User: What is the target?

Expert: It is a putative restriction endonuclease domain-containing protein from Chondromyces apiculatus DSM 436, possibly just one domain of it. The binder is a nanobody. Every structure and binding effect discussed here is inferred by computation, not observed.

User: Here are the sequences.

Target: MGDPAKKRATYADLEAVPEHLVAELSAGVGHTFPRPASPQCRAAGRLCMTVGPPFDMGSGGPGGWHIYVEPELHLGEDVLVPDLAGWRRERGPQMPRAPFFTLPPDWVCEFLSRSMVAEDFYRKVSVYEAAGVTWLWYIEPTMQALDVYHLGPQKRWTLQMRIQDVTTVRAPPFDAVALDLTALWEGLADEAPGGG

Starting nanobody: QVQLQESGGGLVQAGGSLRLSCAASAASLDDADNGWYRQAPGKERAAAAAANRHGSTYAADSVKGRFTISRDNAKNTVYLQMNSLKPEDTAVYYCAAFYLDDDFRRYWGQGTQVTVSS

In silico complex, binder last:
């Protein structure tokens, strides 16, 4: 039982959020975030351009994936919008016509931003665990860092890889190809630091 | 088992300052993400400030520029410097440590009361 004075948030409450904000729902609570600043937005686009060709399109790699930018995921009663997500093709061979996905992805990627507290990431991890997402990338652009987590058979997350100042990497689940992540960090060094 | 002990709370007049301390035992805070969370009467616990294991920091909009999180690795202690306190900062403040290496284990302190009088 939650706070008796507080009504549980619903998807309709998310639809009322202004379009310039990203809205999510977990454990009956709505969360809003500003859209990423243009350098972070470019980093996510560059990651999509790096992973997409070999793993979505089969160009220079094995294919076998569908890769999406900011897909809206409806995971039970929770609604999350990761920066990127991927499905193996045999689980979802057709692009859905709906504006959201109810099939949990096999891979999600979250970029740390100044608008997202660390607890938001840990809260999302619990939702991804319950939904059966098996691969999670956590990227911190200011440190040029990549963490790779795998959800094992006992629903325990384990850190597979932690790299700072990353350039070229074979990172699960995309380890069939050496990915050049150098382009992700272009322009981030030119961004003026915010206060705090 | 990691244990966190907060100190430094109390009563302070608006405009004043406090420094909260959180000493950890049984594990190093170097390997953790740290946060200070607060729960005002009738509200849910919410993050006030956080520092990740890479040294990046975060502060909620309501406290940005007034609260600063820091760590002293030699003392295995995390701090929250709270300046320009307002009555709306009145809450129980909790220290947290999050260990990402194994199943995202989370530890909480017992909380310390901060009361800001007008």
């Amino acid at each position: 039982m939650g706070d008796p004075a507080k009504k549980r948030a619903t998807y309709a409450d998310l639809e009322a959020v202004p379009e310039h904000l990203v809205a999510e729902l977990s454990a009956g609570v709505g969360h809003t975030f500003p859209r990423p600043a243009s350098p972070q937005c470019r980093a996510a686009g560059r990651l999509c351009m790096t992973v997409g060709p070999p793993f979505d399109m089969g160009s220079g790699g094995p294919g076998g994936w569908h890769i999406y930018v900011e897909p809206e995921l409806h995971l039970g009663e929770d609604v999350l919008v990761p920066d990127l997500a991927g499905w193996r093709r045999e689980r979802g061979p057709q692009m859905p016509r709906a504006p959201f996905f109810t099939l949990p992805p096999d891979w999600v990627c979250e970029f740390l931003s100044r608008s997202m507290v660390a607890e938001d990431f840990y809260r999302k991890v619990s939702v991804y665990e319950a939904a059966g997402v098996t691969w999670l990338w956590y990227i911190e652009p200011t440190m040029q860092a990549l963490d790779v987590y795998h959800l094992g058979p006992q629903k325990r997350w384990t850190l597979q890889m932690r790299i700072q100042d990353v350039t070229t990497v074979r990172a699960p689940p995309f380890d069939a190809v050496a990915l050049d992540l150098t382009a992700l960090w272009e322009g981030l060094a030119d961004e003026a630091p915010g206060g705090g | 088992q990691v244990q966190l002990q907060e100190s430094g709370g109390g009563l302070v007049q608006a405009g004043g300052s406090l420094r909260l301390s959180c000493a950890a035992s049984a594990a190093s805070l170097d390997d953790a993400d740290n946060g200070w969370y607060r729960q005002a009467p009738g509200k849910e616990r919410a993050a006030a400030a956080a520092a990740n294991r890479h040294g990046s920091t975060y502060a909620a909009d309501s406290v940005k520029g007034r609260f600063t999180i820091s760590r002293d690795n030699a003392k295995n202690t995390v701090y929250l410097q709270m300046n320009s306190l307002k009555p709306e900062d009145t809450a129980v403040y909790y220290c947290a440590a999050f260990y990402l290496d194994d199943d995202f284990r989370r530890y909480w302190g017992q909380g310390t009361q901060v009361t800001v009088s007008s």

Where is the site?

Expert: It spans a target loop around Val117, a helix bearing Glu119 and Tyr122, and strands carrying Glu140, Asp147 and Trp157. The nanobody, numbered sequentially, approaches mainly with CDR2 and CDR3.

User: What do D33A and D103P do?

Expert: They give a poorer predicted binder, with no reliable pose. Binder Asp33 only grazed target Ala118, but Asp103 formed a salt bridge with target Arg156 and backbone hydrogen bonds with Trp157. Proline lacks both the charge and the backbone NH, which may matter.

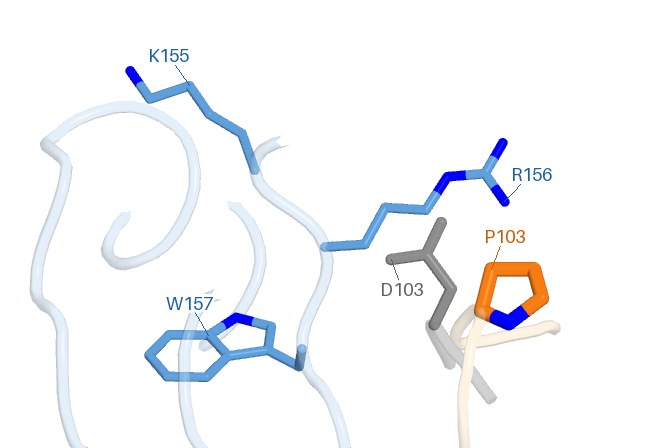
D103P near target Arg156 and Trp157, with the old side chain gray, the new orange and target residues blue. Here and below, any dashes link polar atoms that lie close in one sampled model; the text follows the consensus of the predictions, so the two can differ.

User: And Y58F with F98H?

Expert: This variant is also a poorer predicted binder, and cannot be placed confidently. Binder Tyr58 lay against target Met116 and Val117, and Phe98 against Glu119 and Tyr122. The more polar histidine may pack less well, though the mutations are not separated.

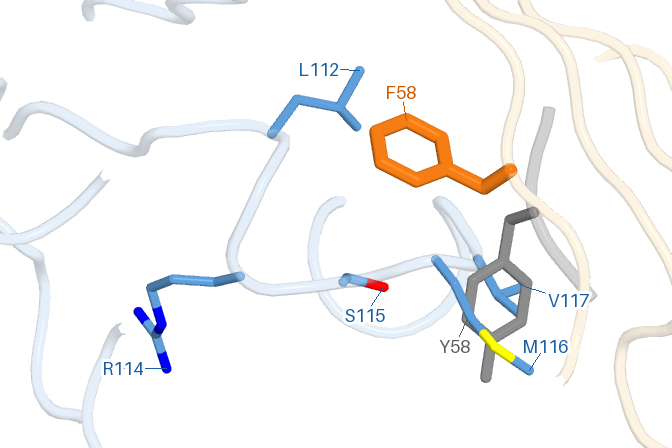
Y58F beside target Met116 and Val117.

User: What about S56D and Y58W?

Expert: The result is a far poorer predicted binder, without a dependable pose. Binder Ser56 hydrogen-bonded to target Glu140, which aspartate could repel, and tryptophan may crowd the loop where Tyr58 sat.

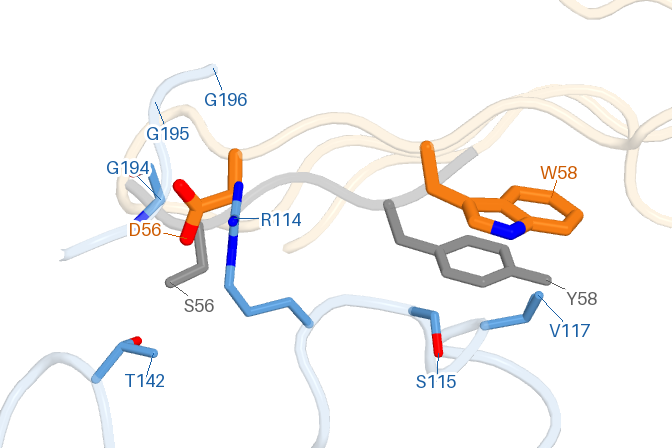
S56D and Y58W near target Arg114, Val117 and Thr142.

User: H54F with D102Y?

Expert: Together they make a poorer predicted binder whose placement is uncertain. The new side chains cannot reproduce binder His54's hydrogen bond to target Gln164 or Asp102's salt bridge with Arg156, but whether either loss is responsible is unclear.

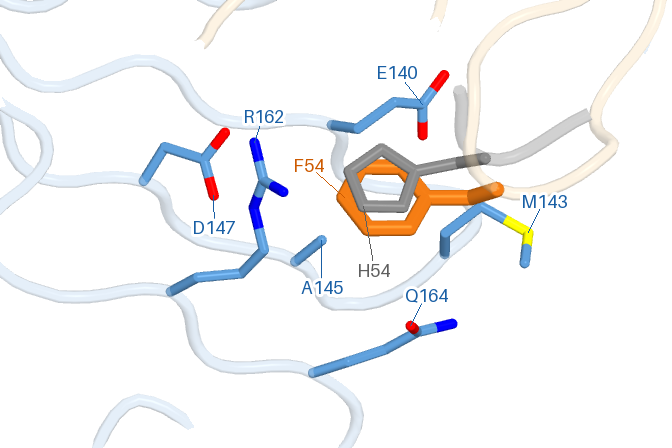
H54F among target Glu140, Met143 and Gln164.

User: How about R53K and S56G?

Expert: Again the predicted binder is poorer, and no convincing pose emerges. Binder Arg53 paired with target Asp147 and packed against Arg162. Lysine keeps the charge but not the flat guanidinium group, while glycine removes the hydroxyl that reached Glu140.

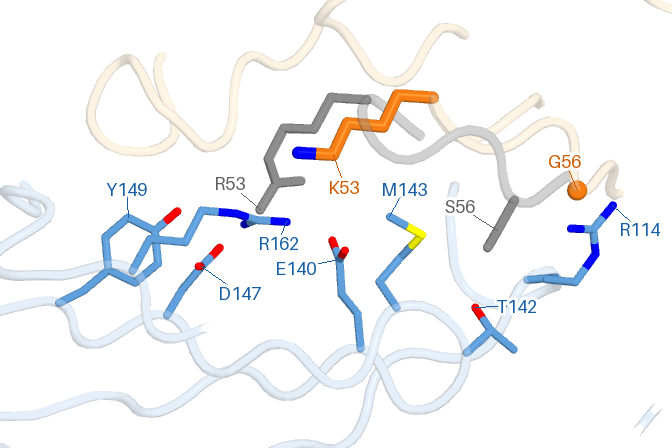
R53K and S56G near target Glu140, Asp147 and Arg162.

User: R53D with F98K?

Expert: That is a poorer predicted binder too, lacking a trustworthy pose. Aspartate would put like charge beside target Asp147, and lysine removes the ring that lay against Tyr122. Either could hurt.

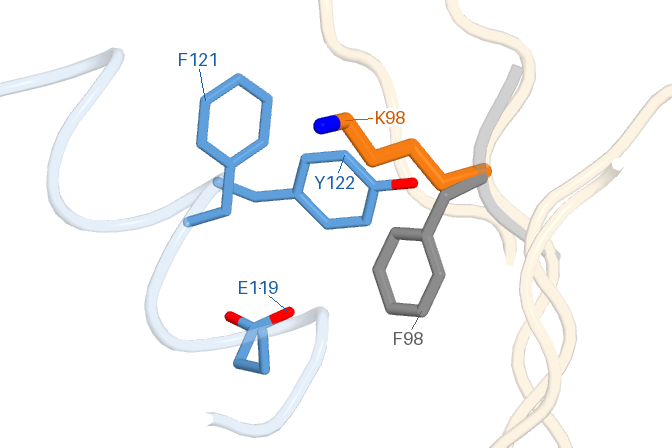
F98K near target Glu119, Phe121 and Tyr122, with the variant overlaid on the parent's pose.

User: What happens with N52T and Y58F?

Expert: This variant is a far better predicted binder and becomes the parent. Binder Thr52 keeps asparagine's hydrogen bond to target Glu140 and adds packing against it and Leu112, plausibly through its methyl group. Phe58 moves from Met116 and Val117 to Leu112 and Arg114. Binder Asp31 replaces Asp101 as the salt-bridge partner of target Arg162. Since Y58F also appeared in a poorer variant, its value may depend on its partner.

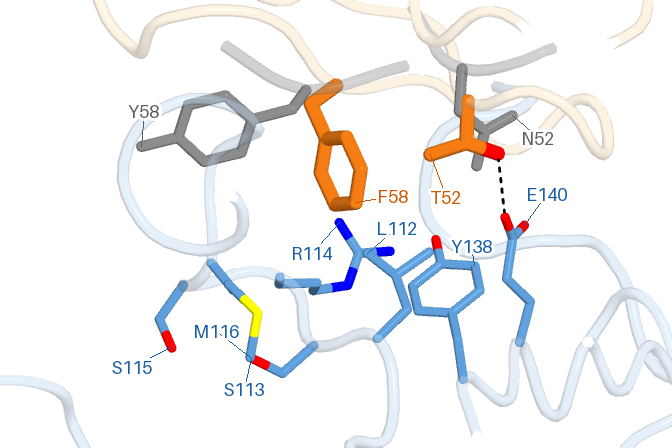
N52T and Y58F near target Leu112, Arg114 and Glu140.

User: Next, S56P and R106G?

Expert: They yield a far poorer predicted binder with no settled pose. Binder Arg106 only brushes target Glu119 in this parent, so losing Ser56's bond to Glu140, or disturbing either loop's backbone, seems likelier to matter.

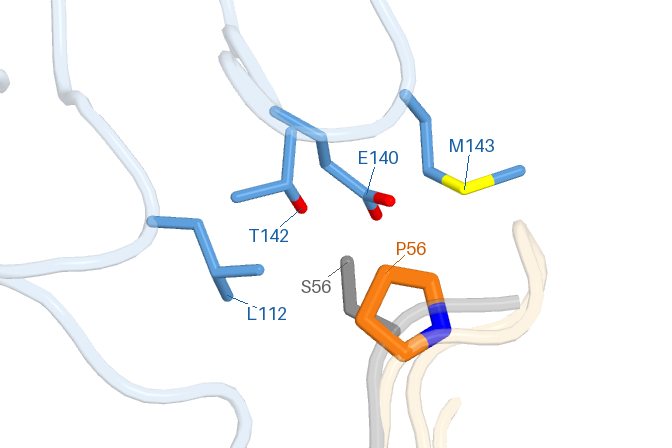
S56P beside target Leu112, Glu140 and Thr142.

User: And D102Y with R106L?

Expert: The pair gives a better predicted binder, and both are carried forward. Binder Leu106 packs against target Glu119 and Tyr122, more contact than arginine made, while Tyr102, like the aspartate, hardly meets Arg156. The pose shifts, and binder Tyr37 and Arg45 gain polar contacts with Glu119. Leucine looks the likelier contributor, but is not tested alone.

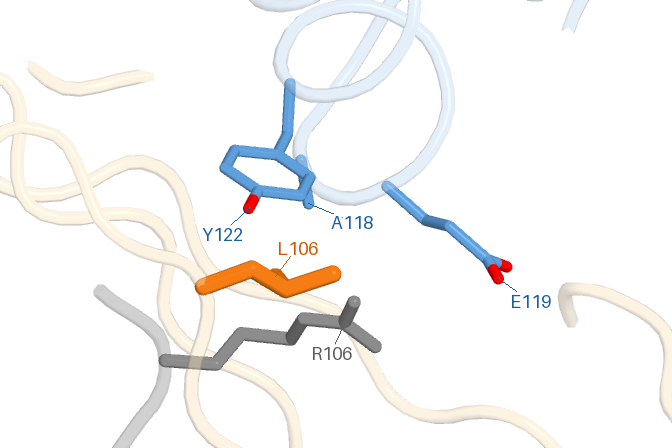
R106L beside target Glu119 and Tyr122.

User: What of S56W and L106M?

Expert: A far poorer predicted binder results, and its pose is unresolved. Tryptophan may be too bulky where binder Ser56 met target Glu140, and flexible methionine may not match leucine's fit against Tyr122.

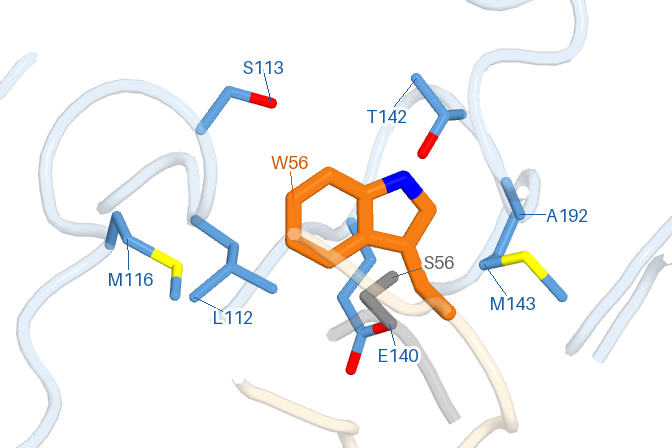
S56W near target Leu112, Glu140 and Met143.

User: L100Y and Y102F?

Expert: This one is a poorer predicted binder. Binder Tyr100 touches target Phe121 and Tyr149 just as leucine did, and Phe102 makes no lasting contact. Binder Phe98 loses Phe121, and Tyr37 its bond to Glu119, so the larger residue at 100 may unsettle its neighbours.

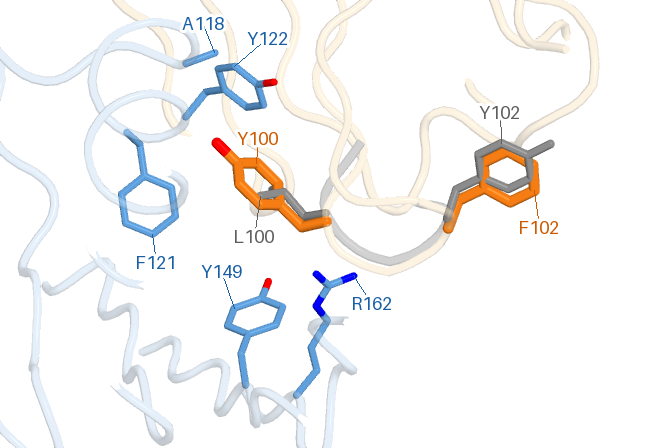
L100Y and Y102F, with target Phe121, Tyr149 and Arg162.

User: How do S56N and R105L fare?

Expert: The variant is a poorer predicted binder. Binder Asn56 keeps the bond to target Glu140 and adds Thr142 and Met143, while Leu105 packs against Tyr122 and Ser126, where arginine only skimmed Tyr122. However, the pose shifts and contacts with target Ala118, Glu119 and Tyr138 disappear, perhaps outweighing those gains.

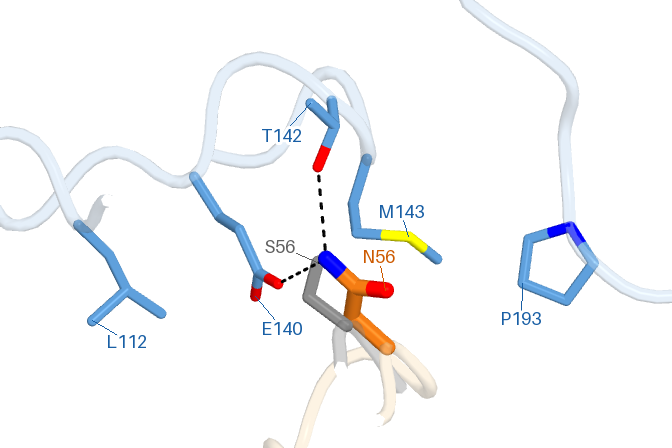
S56N beside target Glu140, Thr142 and Met143.

User: F58K with F104L?

Expert: That makes a far poorer predicted binder, with no credible pose. Two binder rings vanish: Phe58 from target Arg114 and Val117, and Phe104 from Val125, Tyr149 and Trp157. Lysine could repel Arg114, and leucine may underfill the hydrophobic patch.

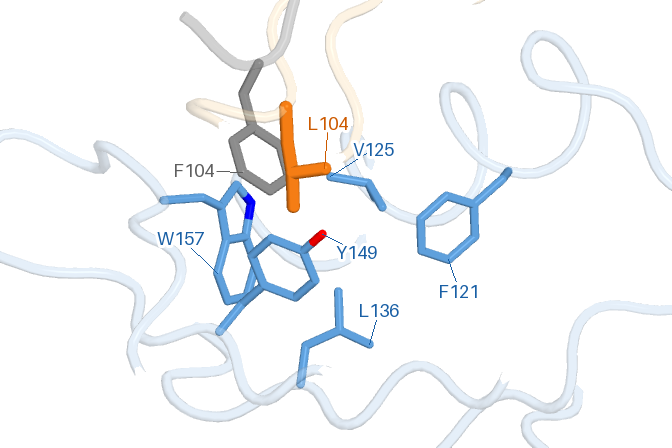
F104L among target Val125, Tyr149 and Trp157.

User: And D33N with H54F?

Expert: Here the predicted binder is better, and it becomes the parent. Binder Asp33 packed against target Ala118; Asn33, whose amide can donate hydrogen bonds, instead bonds to Tyr138 and the Val117 backbone. Phe54 gives up histidine's bond to Asp147 but packs against Glu140, Met143, Ala145 and Gln164. H54F was in a poorer variant earlier, so context may matter.

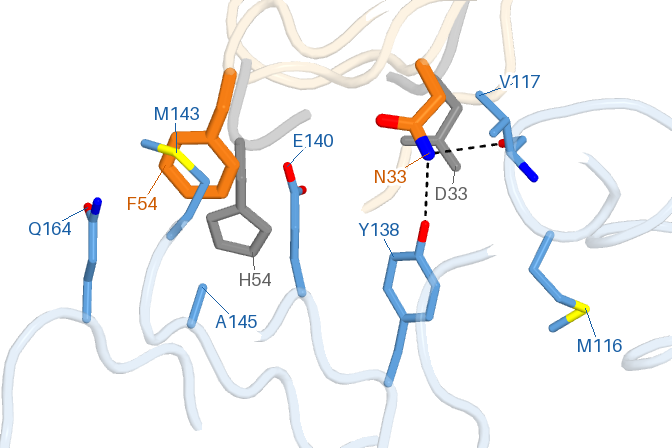
D33N and H54F near target Val117, Tyr138 and Met143.

User: What about S56H and F104I?

Expert: They produce a far poorer predicted binder. Binder His56 touches target Met143 but loses the Glu140 bond. Ile104 retains phenylalanine's partners and adds Tyr122, yet binder Asn33 leaves Val117 and Thr52 stops packing against Glu140. The damage may therefore start at position 56.

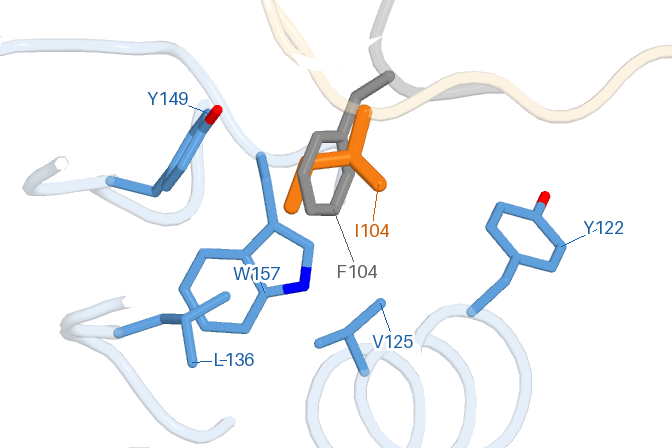
F104I among target Tyr122, Val125, Tyr149 and Trp157.

User: F98L and L106R?

Expert: This is a far poorer predicted binder, and no firm pose is found. Binder Phe98 covered target Ala118, Phe121 and Tyr122, and Leu106 met Glu119 and Tyr122. Changing both probably weakens packing along that helix.

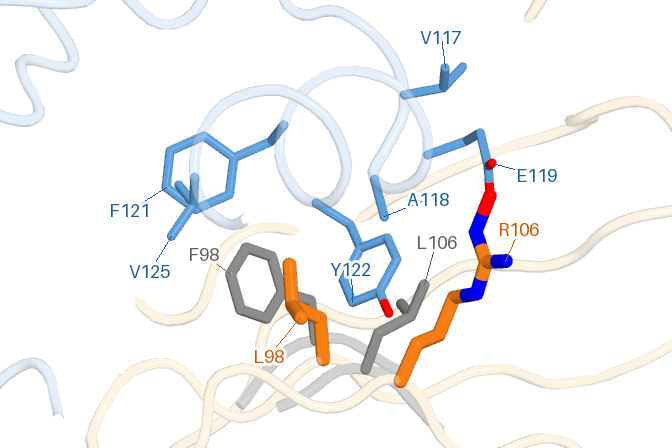
F98L and L106R near target Glu119, Phe121 and Tyr122.

User: Which design is best overall?

Expert: The one carrying D33N, N52T, H54F, Y58F, D102Y and R106L. It is a far better predicted binder than the start, with a confidently modelled interface.

Its sequence: QVQLQESGGGLVQAGGSLRLSCAASAASLDDANNGWYRQAPGKERAAAAAATRFGSTFAADSVKGRFTISRDNAKNTVYLQMNSLKPEDTAVYYCAAFYLDYDFRLYWGQGTQVTVSS

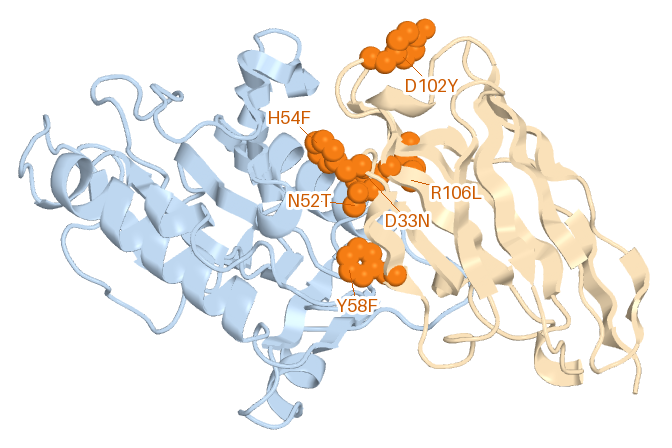
The final complex, with the target pale blue, the binder pale orange and mutated side chains as orange spheres.

User: What does this target want from a binder?

Expert: The predictions favor hydrophobic packing edged by well-placed polar groups, although mutations always came in pairs, so individual credit is inferred. On CDR3, they favor Phe98 and Leu106 against the target's Tyr122 helix, and Phe104 against Val125, Tyr149 and Trp157. On CDR2, they favor Phe54 by target Met143, Phe58 by Leu112 and Arg114, small hydroxyl-bearing Thr52 and Ser56 at Glu140, and positive Arg53 at Asp147. On CDR1, Asn33 suits the target's Val117 backbone and Tyr138.

They disfavor replacing binder Ser56, Phe98 or Phe104, since every such variant is a poorer predicted binder. They also argue against placing like charges beside target Glu140, Asp147 or Arg114, and against adding local contacts at the expense of the surrounding fit.